# Shaping a minibinder against a SatD family protein

An arginine near the end of a helix marked the site studied here, on a SatD family protein. Its long side chain offered both a positive charge and a surface for packing, among neighbors that mixed charged and hydrophobic groups.

Target sequence: MEFGPVGLIVDIVRSRELPDRQAAQERIEETFRAIARVVDFEQPLWPTVGDEFQAVFAHLSDALMATTMGRLLLPEQIDCRFGLGAGEIQDVGEGATGPIQDGSAWWCARDAIDEAHRREKATNPYLRSWFMSADRPAEDGVVNSYLLMRDHLISAMKPRERRVTAGSLLGQPQAEIAGAEGITQSAVSQSLRRSGGAALLAGHHAMQEPGTS

Starting 72-residue minibinder: RRRDPRRPGDDEADAARIARVKKDPKGALVYKAFVEAKGSMAKTAAAMKKLGLDDDEDAWFFFHILLIIANS

Computed backbone of the complex, before any changes:
């Protein structure tokens, strides 16, 4: 069953350790503006307060794709945490940088980003995302099982592995990736298998289908 | 669900994305390679390697922005 709408809250992991927080915020905005070219946002990413951003998606699958691409495309030192909340979203006004909204999706997204933070500090240091739904909380566990595995794979990827996976996700042929990286096409294929990039790509396609890819 | 057809405003948004790429010194180099390659991402990557940018995370960020635009 598809979830939607979905509120996304983004913050920066260990933002106080960044050499230039404003540059990191600008890179995050640039990255998600680029992602919006290929992933449908109901409301594009906007800055809220401090080091936080918000976005809205009509479908959970779009939010999952956007956050996967965000983690793969951002430089390693700009590490984001995501809270995903499914429920109701209601416009209640207009703020300086974007809409003022309320609703259970946002309450869930806030609880989810706090839970991701808590779990990262406890037993799952590679976790960067959590999901909570207002209407079907019994189904959250399936999404969070995926997020636990997805985030672990991405967090463990080296820069080349992220680039190879990003290129593949964006439809770049492996021969072109190989040429750009200065390695063989066989080495690209091995990188995707060993890093878990191939599993991530397959998981992404499975979350998008009931039957097209 | 596949990538949708070009939407209203995509040309203006793509121009803004390109303008931001060109303002960065590494972005400008990658964009020049992209223009000289006539939009071929394969030739852009080959040119990046000749420039010594093939292990530069910022250059790859700009490459991926151009890849997104080129595939749309």
């Amino acid at each position: 069953m598809e979830f939607g709408p979905v509120g996304l809250i983004v913050d920066i992991v260990r933002s106080r350790e960044l050499p230039d927080r404003q540059a990191a915020q600008e890179r995050i905005e640039e990255t998600f503006r680029a992602i919006a070219r290929v992933v449908d946002f109901e409301q594009p990413l906007w800055p809220t307060v401090g080091d936080e951003f918000q976005a809205v998606f009509a479908h959970l699958s779009d939010a999952l794709m956007a956050t996967t691409m965000g983690r793969l495309l951002l430089p390693e030192q700009i590490d984001c945490r995501f809270g995903l909340g499914a429920g109701e979203i209601q416009d209640v006004g207009e703020g300086a940088t974007g809409p003022i909204q309320d609703g259970s999706a946002w309450w869930c997204a806030r609880d989810a980003i706090d839970e991701a933070h808590r779990r990262e500090k406890a037993t799952n240091p590679y976790l960067r995302s959590w999901f909570m739904s207002a209407d079907r909380p019994a189904e959250d566990g399936v999404v969070n099982s995926y997020l636990l595995m997805r985030d672990h794979l991405i967090s463990a990827m080296k820069p080349r592995e992220r680039r190879v996976t990003a290129g593949s996700l964006l439809g770049q042929p492996q021969a072109e990736i190989a040429g750009a990286e200065g390695i063989t096409q066989s080495a690209v294929s091995q990188s995707l298998r060993r890093s878990g990039g191939a599993a991530l790509l397959a998981g992404h396609h499975a979350m998008q289908e009931p039957g097209t890819s | 669900r596949r990538r949708d057809p070009r939407r209203p405003g995509d040309d203006e948004a793509d121009a803004a994305r390109i303008a931001r790429v060109k303002k960065d010194p590494k972005g400008a180099l990658v964009y020049k390679a992209f223009v000289e390659a006539k939009g071929s991402m394969a030739k852009t990557a080959a040119a990046m390697k000749k420039l010594g940018l093939d292990d530069d995370e910022d250059a790859w960020f700009f490459f991926h922005i151009l890849l997104i635009i080129a595939n749309s």

Every structure and every effect on binding described here came from computation, not measurement. Each design made one change to the parent sequence, meaning the best sequence up to that point.

## Binder helices 3 and 1

A45W, in binder helix 3, scored below the starting sequence. Neither version could be placed on the target with confidence, so no contact explained the difference. The binder kept A45.

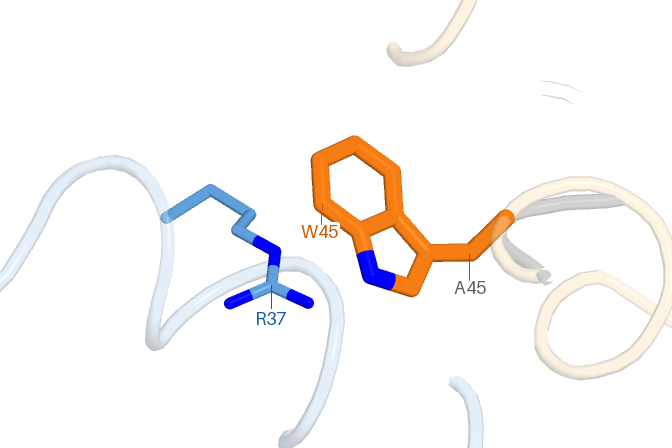
A45W near target R37, with the old binder laid onto the new pose, the old side chain gray, the new one orange and the target blue. Only one of the repeated predictions is pictured each time, with dashes for its possible hydrogen bonds; some don't hold up in repeat predictions, and the text doesn't count them.

R17L, in helix 1, was predicted to improve binding greatly. The previously uncertain complex took on a defined arrangement, with binder L17 resting against target R33 and A34. Leucine probably suited the small alanine and the hydrocarbon stem of R33, whereas arginine would have brought positive charge toward target R33 and R37. This design became the parent sequence.

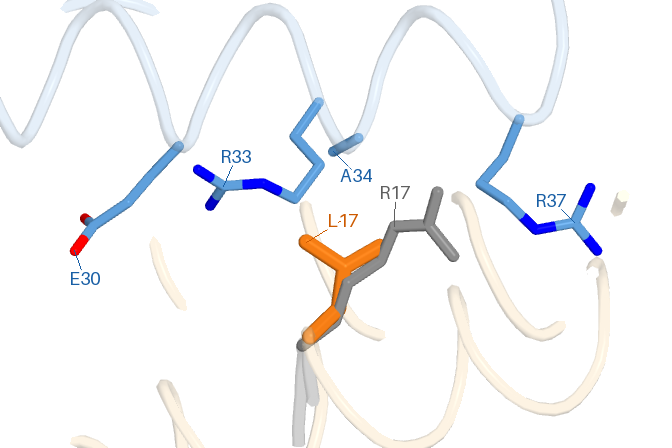
R17L with target E30, R33, A34 and R37.

L17W scored far below its parent. Tryptophan still met target R33 and A34 and also reached E30, but binder I68 lost its contact with target V38. The large ring may have shifted the neighboring helix, so touching more of the target did not mean fitting better. L17 stayed.

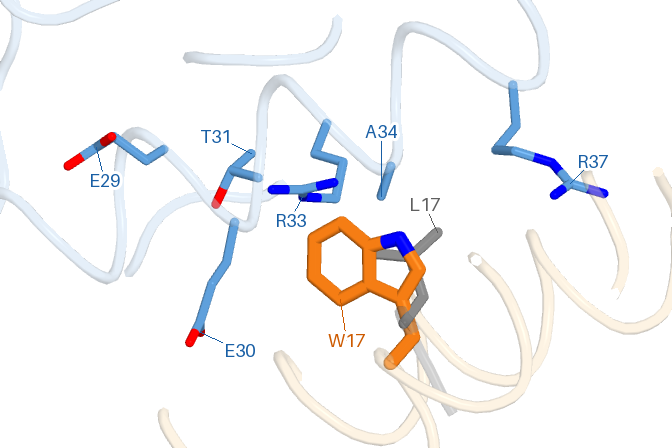
L17W with target E29, E30, T31, R33, A34 and R37.

## The end of binder helix 4

I68Y was strongly disfavored by the calculation. Binder I68 had occupied a hydrophobic patch formed by target A34, V38 and L170. Tyrosine extended to target I35, M69 and L73 as well, while binder H64 and N71 lost their hold on target L170. A bulky ring with a polar tip probably could not fit there without disturbing its neighbors, and I68 was retained.

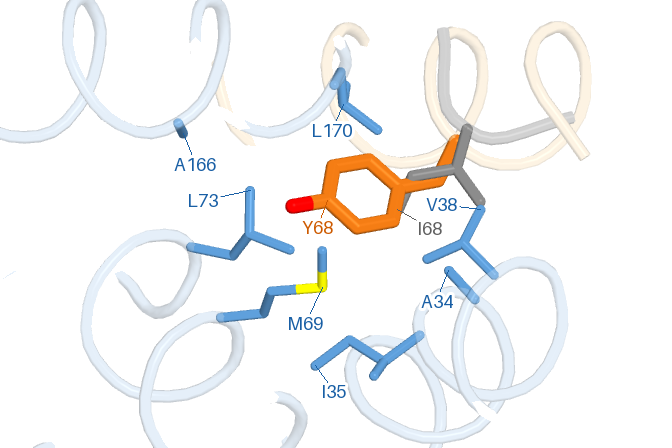
I68Y among target A34, I35, V38, M69, L73, A166 and L170.

With N71Y, predicted binding was weaker. Binder N71 had formed a hydrogen bond to the backbone of target L170, whereas tyrosine found no lasting partner. Hydrogen bonds from binder S40 and M41 to target E176 also disappeared, suggesting that the disturbance spread along this edge. The change was dropped.

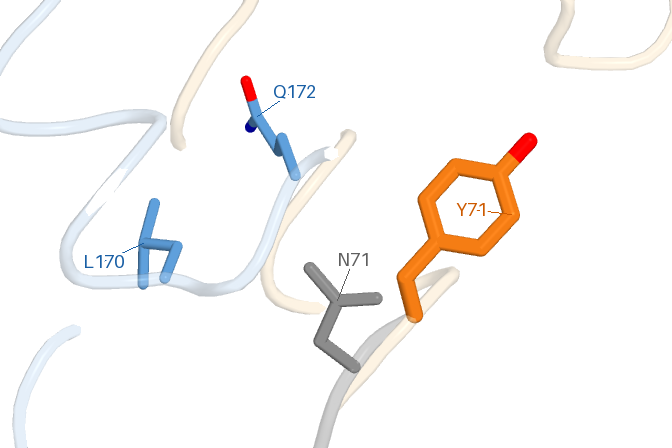
N71Y beside target L170 and Q172.

## Binder helix 1 and target R37

D14Y scored about level with the parent sequence and was not carried forward. Binder D14 had made a salt bridge with target R37. Tyrosine instead lay against target R33 and R37 and hydrogen-bonded to their backbone. These gains apparently offset the loss of that bridge and of those linking binder D10 to target R37 and binder R7 to target D40.

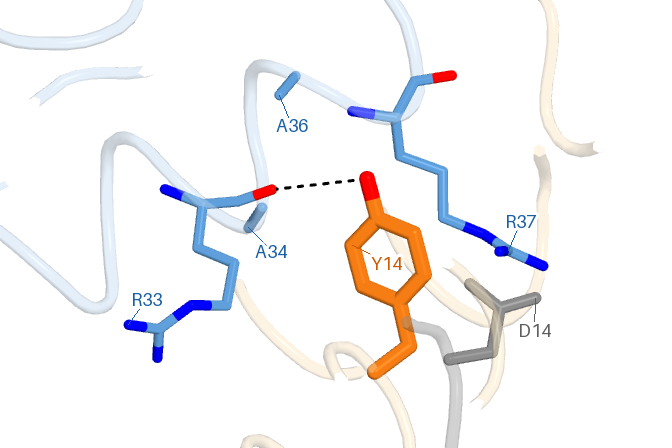
D14Y with target R33, A34, A36 and R37.

D14R was expected to hurt binding badly. It replaced the salt bridge with a positive charge close to target R37, and binder D10 lost its own bridge to that residue. Because tyrosine had been tolerated despite losing those same bridges, charge repulsion without compensating hydrogen bonds was the likelier cause. D14 remained.

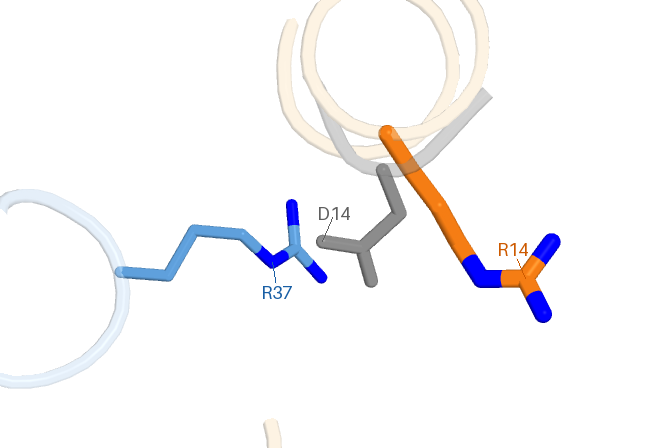
D14R next to target R37.

## Binder helix 3 and target E176

M41P was predicted to impair binding. Binder M41 had spread across target Q172, E176, I177 and A180, with its backbone hydrogen-bonded to E176. Proline touched only A180, and binder S40 and A42 also lost their bonds to target E176. Proline's short reach and missing backbone amide hydrogen could both have contributed. Methionine was kept.

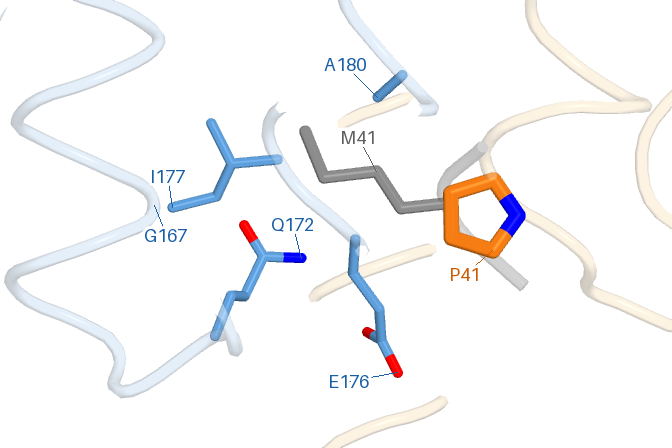
M41P with target G167, Q172, E176, I177 and A180.

## The binder's N-terminal loop

D4R was favored by the calculation. Binder D4 had made no persistent contact, but arginine lay against target D40 and formed a salt bridge with it, while binder L17 gained contact with target R37. The new charge also came close to R37, a cost that the gains seemingly outweighed. The parent sequence now carried R17L+D4R.

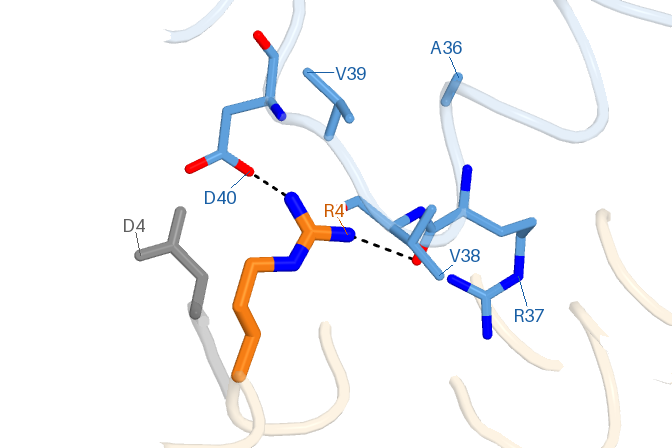
D4R with target A36, R37, V38, V39 and D40.

## Along binder helix 4

L67S scored below this parent and was set aside. Binder L67 had only grazed target L170 and Q172, and serine just brushed Q172. Such light contacts explained little by themselves, although binder S40 and M41 again lost their hydrogen bonds to target E176. Leucine, which forms helices more readily than serine, may have supported the binder's local shape.

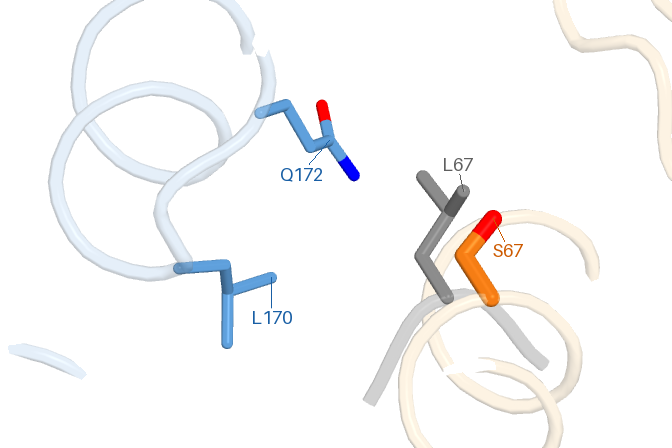
L67S near target L170 and Q172.

N71F was expected to hurt binding, so N71 stayed. Like tyrosine before it, phenylalanine gave up the hydrogen bond to the target L170 backbone and made no stable contact in return. The bonds from binder S40 and M41 to target E176 went too. The shared result pointed to the aromatic ring, rather than tyrosine's hydroxyl, as the poor match.

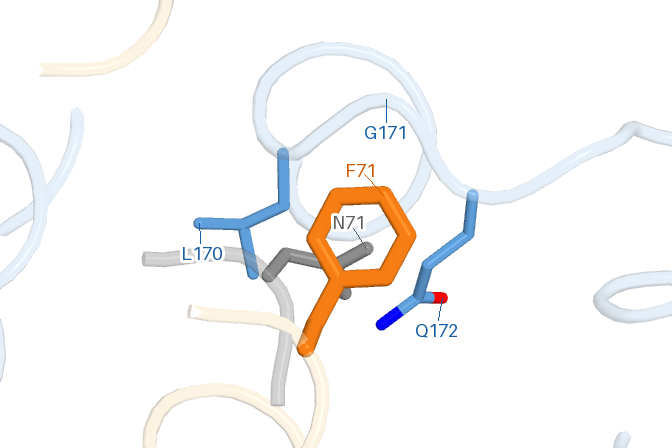
N71F beside target L170, G171 and Q172.

H64F left predicted binding essentially unchanged. Binder H64 had touched target L73, and phenylalanine added R163, A166 and L170. However, binder E57 and N71 lost their hydrogen bonds to the backbone of target E76 and L170, respectively. Broader packing and lost polar contacts may have cancelled out, and the parent sequence kept histidine.

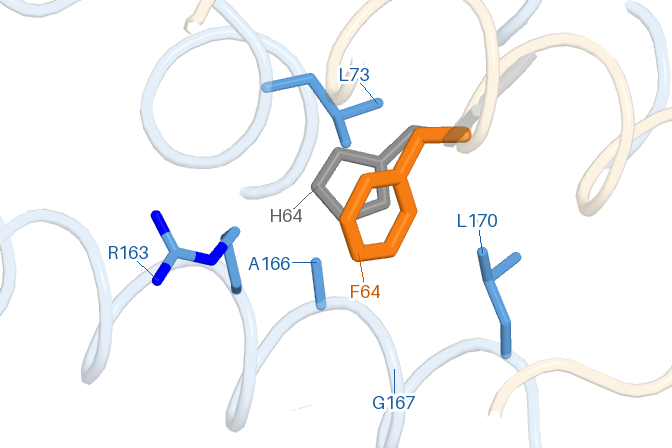
H64F with target L73, R163, A166, G167 and L170.

With F61T, predicted binding was stronger. Binder F61 had leaned on target R27, E30 and T31. Threonine kept R27, met target P75 and hydrogen-bonded to the backbone of target L73. Elsewhere, binder R20 gained a salt bridge with target E29, although binder N71 and S72 lost hydrogen bonds. A small polar side chain probably suited the accessible backbone where the target helix gave way to a loop. F61T joined the parent sequence.

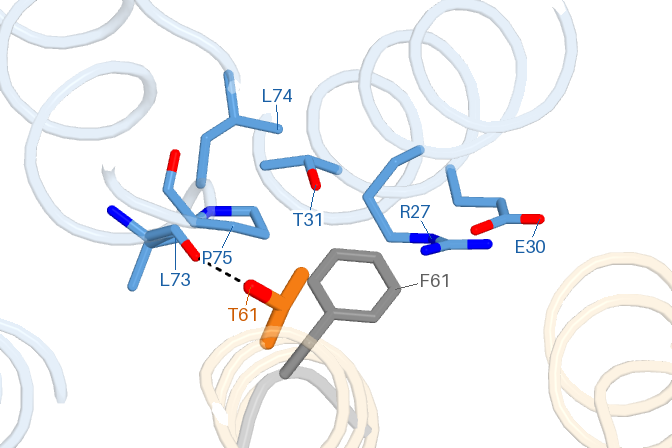
F61T with target R27, E30, T31, L73, L74 and P75.

## Around target V38 and L73

R3V, in the binder's N-terminal loop, was neither favored nor disfavored. Binder R3 had rested on target V38, while valine had no consistent contact. That packing seemed to contribute little, and the change was not adopted.

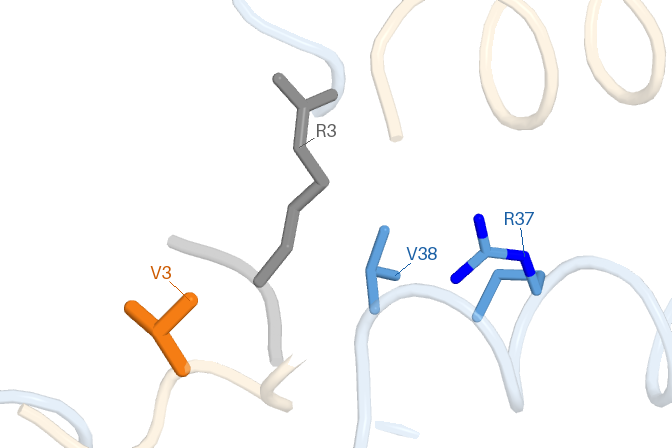
R3V near target R37 and V38.

H64N scored about the same as the parent sequence, which stayed as it was. Binder H64 had by then been touching target L73 and L170, and asparagine kept only L73. Binder W60 gained contact with target A180, while the backbone of binder M41 and A42 lost its bonds to target E176. Together with H64F, this suggested that position 64 tolerated a range of sizes and polarities.

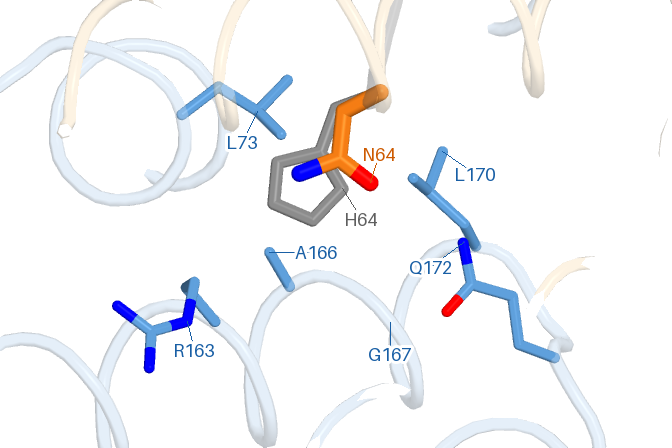
H64N with target L73, R163, A166, G167, L170 and Q172.

## The whole interface

The best design combined R17L+D4R+F61T. It scored far above the starting sequence, and its interface was modelled with confidence.

Final sequence: RRRRPRRPGDDEADAALIARVKKDPKGALVYKAFVEAKGSMAKTAAAMKKLGLDDDEDAWTFFHILLIIANS

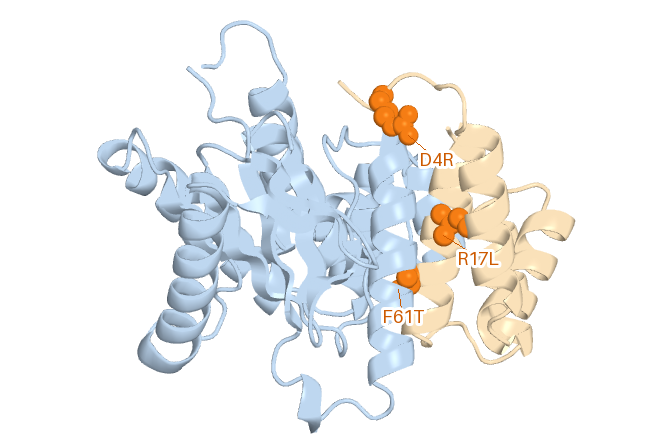
The final complex, with the target pale blue, the binder pale orange and the side chains from R17L+D4R+F61T as orange spheres.

The predictions favored medium-sized aliphatic side chains at binder positions 17 and 68, with leucine against target R33 and A34 and isoleucine against target A34 and L170. Around them, they favored complementary charges: binder D10 and D14 facing target R37, and arginines in the binder's N-terminal loop near target D40. In the final model, binder R7 held the salt bridge to D40, while binder R4 lay against it and hydrogen-bonded to the backbone of target A36.

Elsewhere on the binder, the calculation preferred threonine at 61 beside the target L73 backbone, methionine at 41 across target E176 and I177, leucine at 67 and asparagine at 71. The hydrogen bonds to target L170 and E176 were not decisive alone, since some designs lost them without scoring lower. Binder positions 3 and 64 accepted the alternatives tried, and position 14 accepted tyrosine.

The predictions argued against arginine at binder positions 14 and 17, proline at 41, serine at 67, and large aromatic rings at 17, 68 and 71. Tryptophan at 45 was also disfavored, though it was tried only before the complex had a defined arrangement. Overall, side chains that matched the local space and charge fared better than those that simply touched more of the target.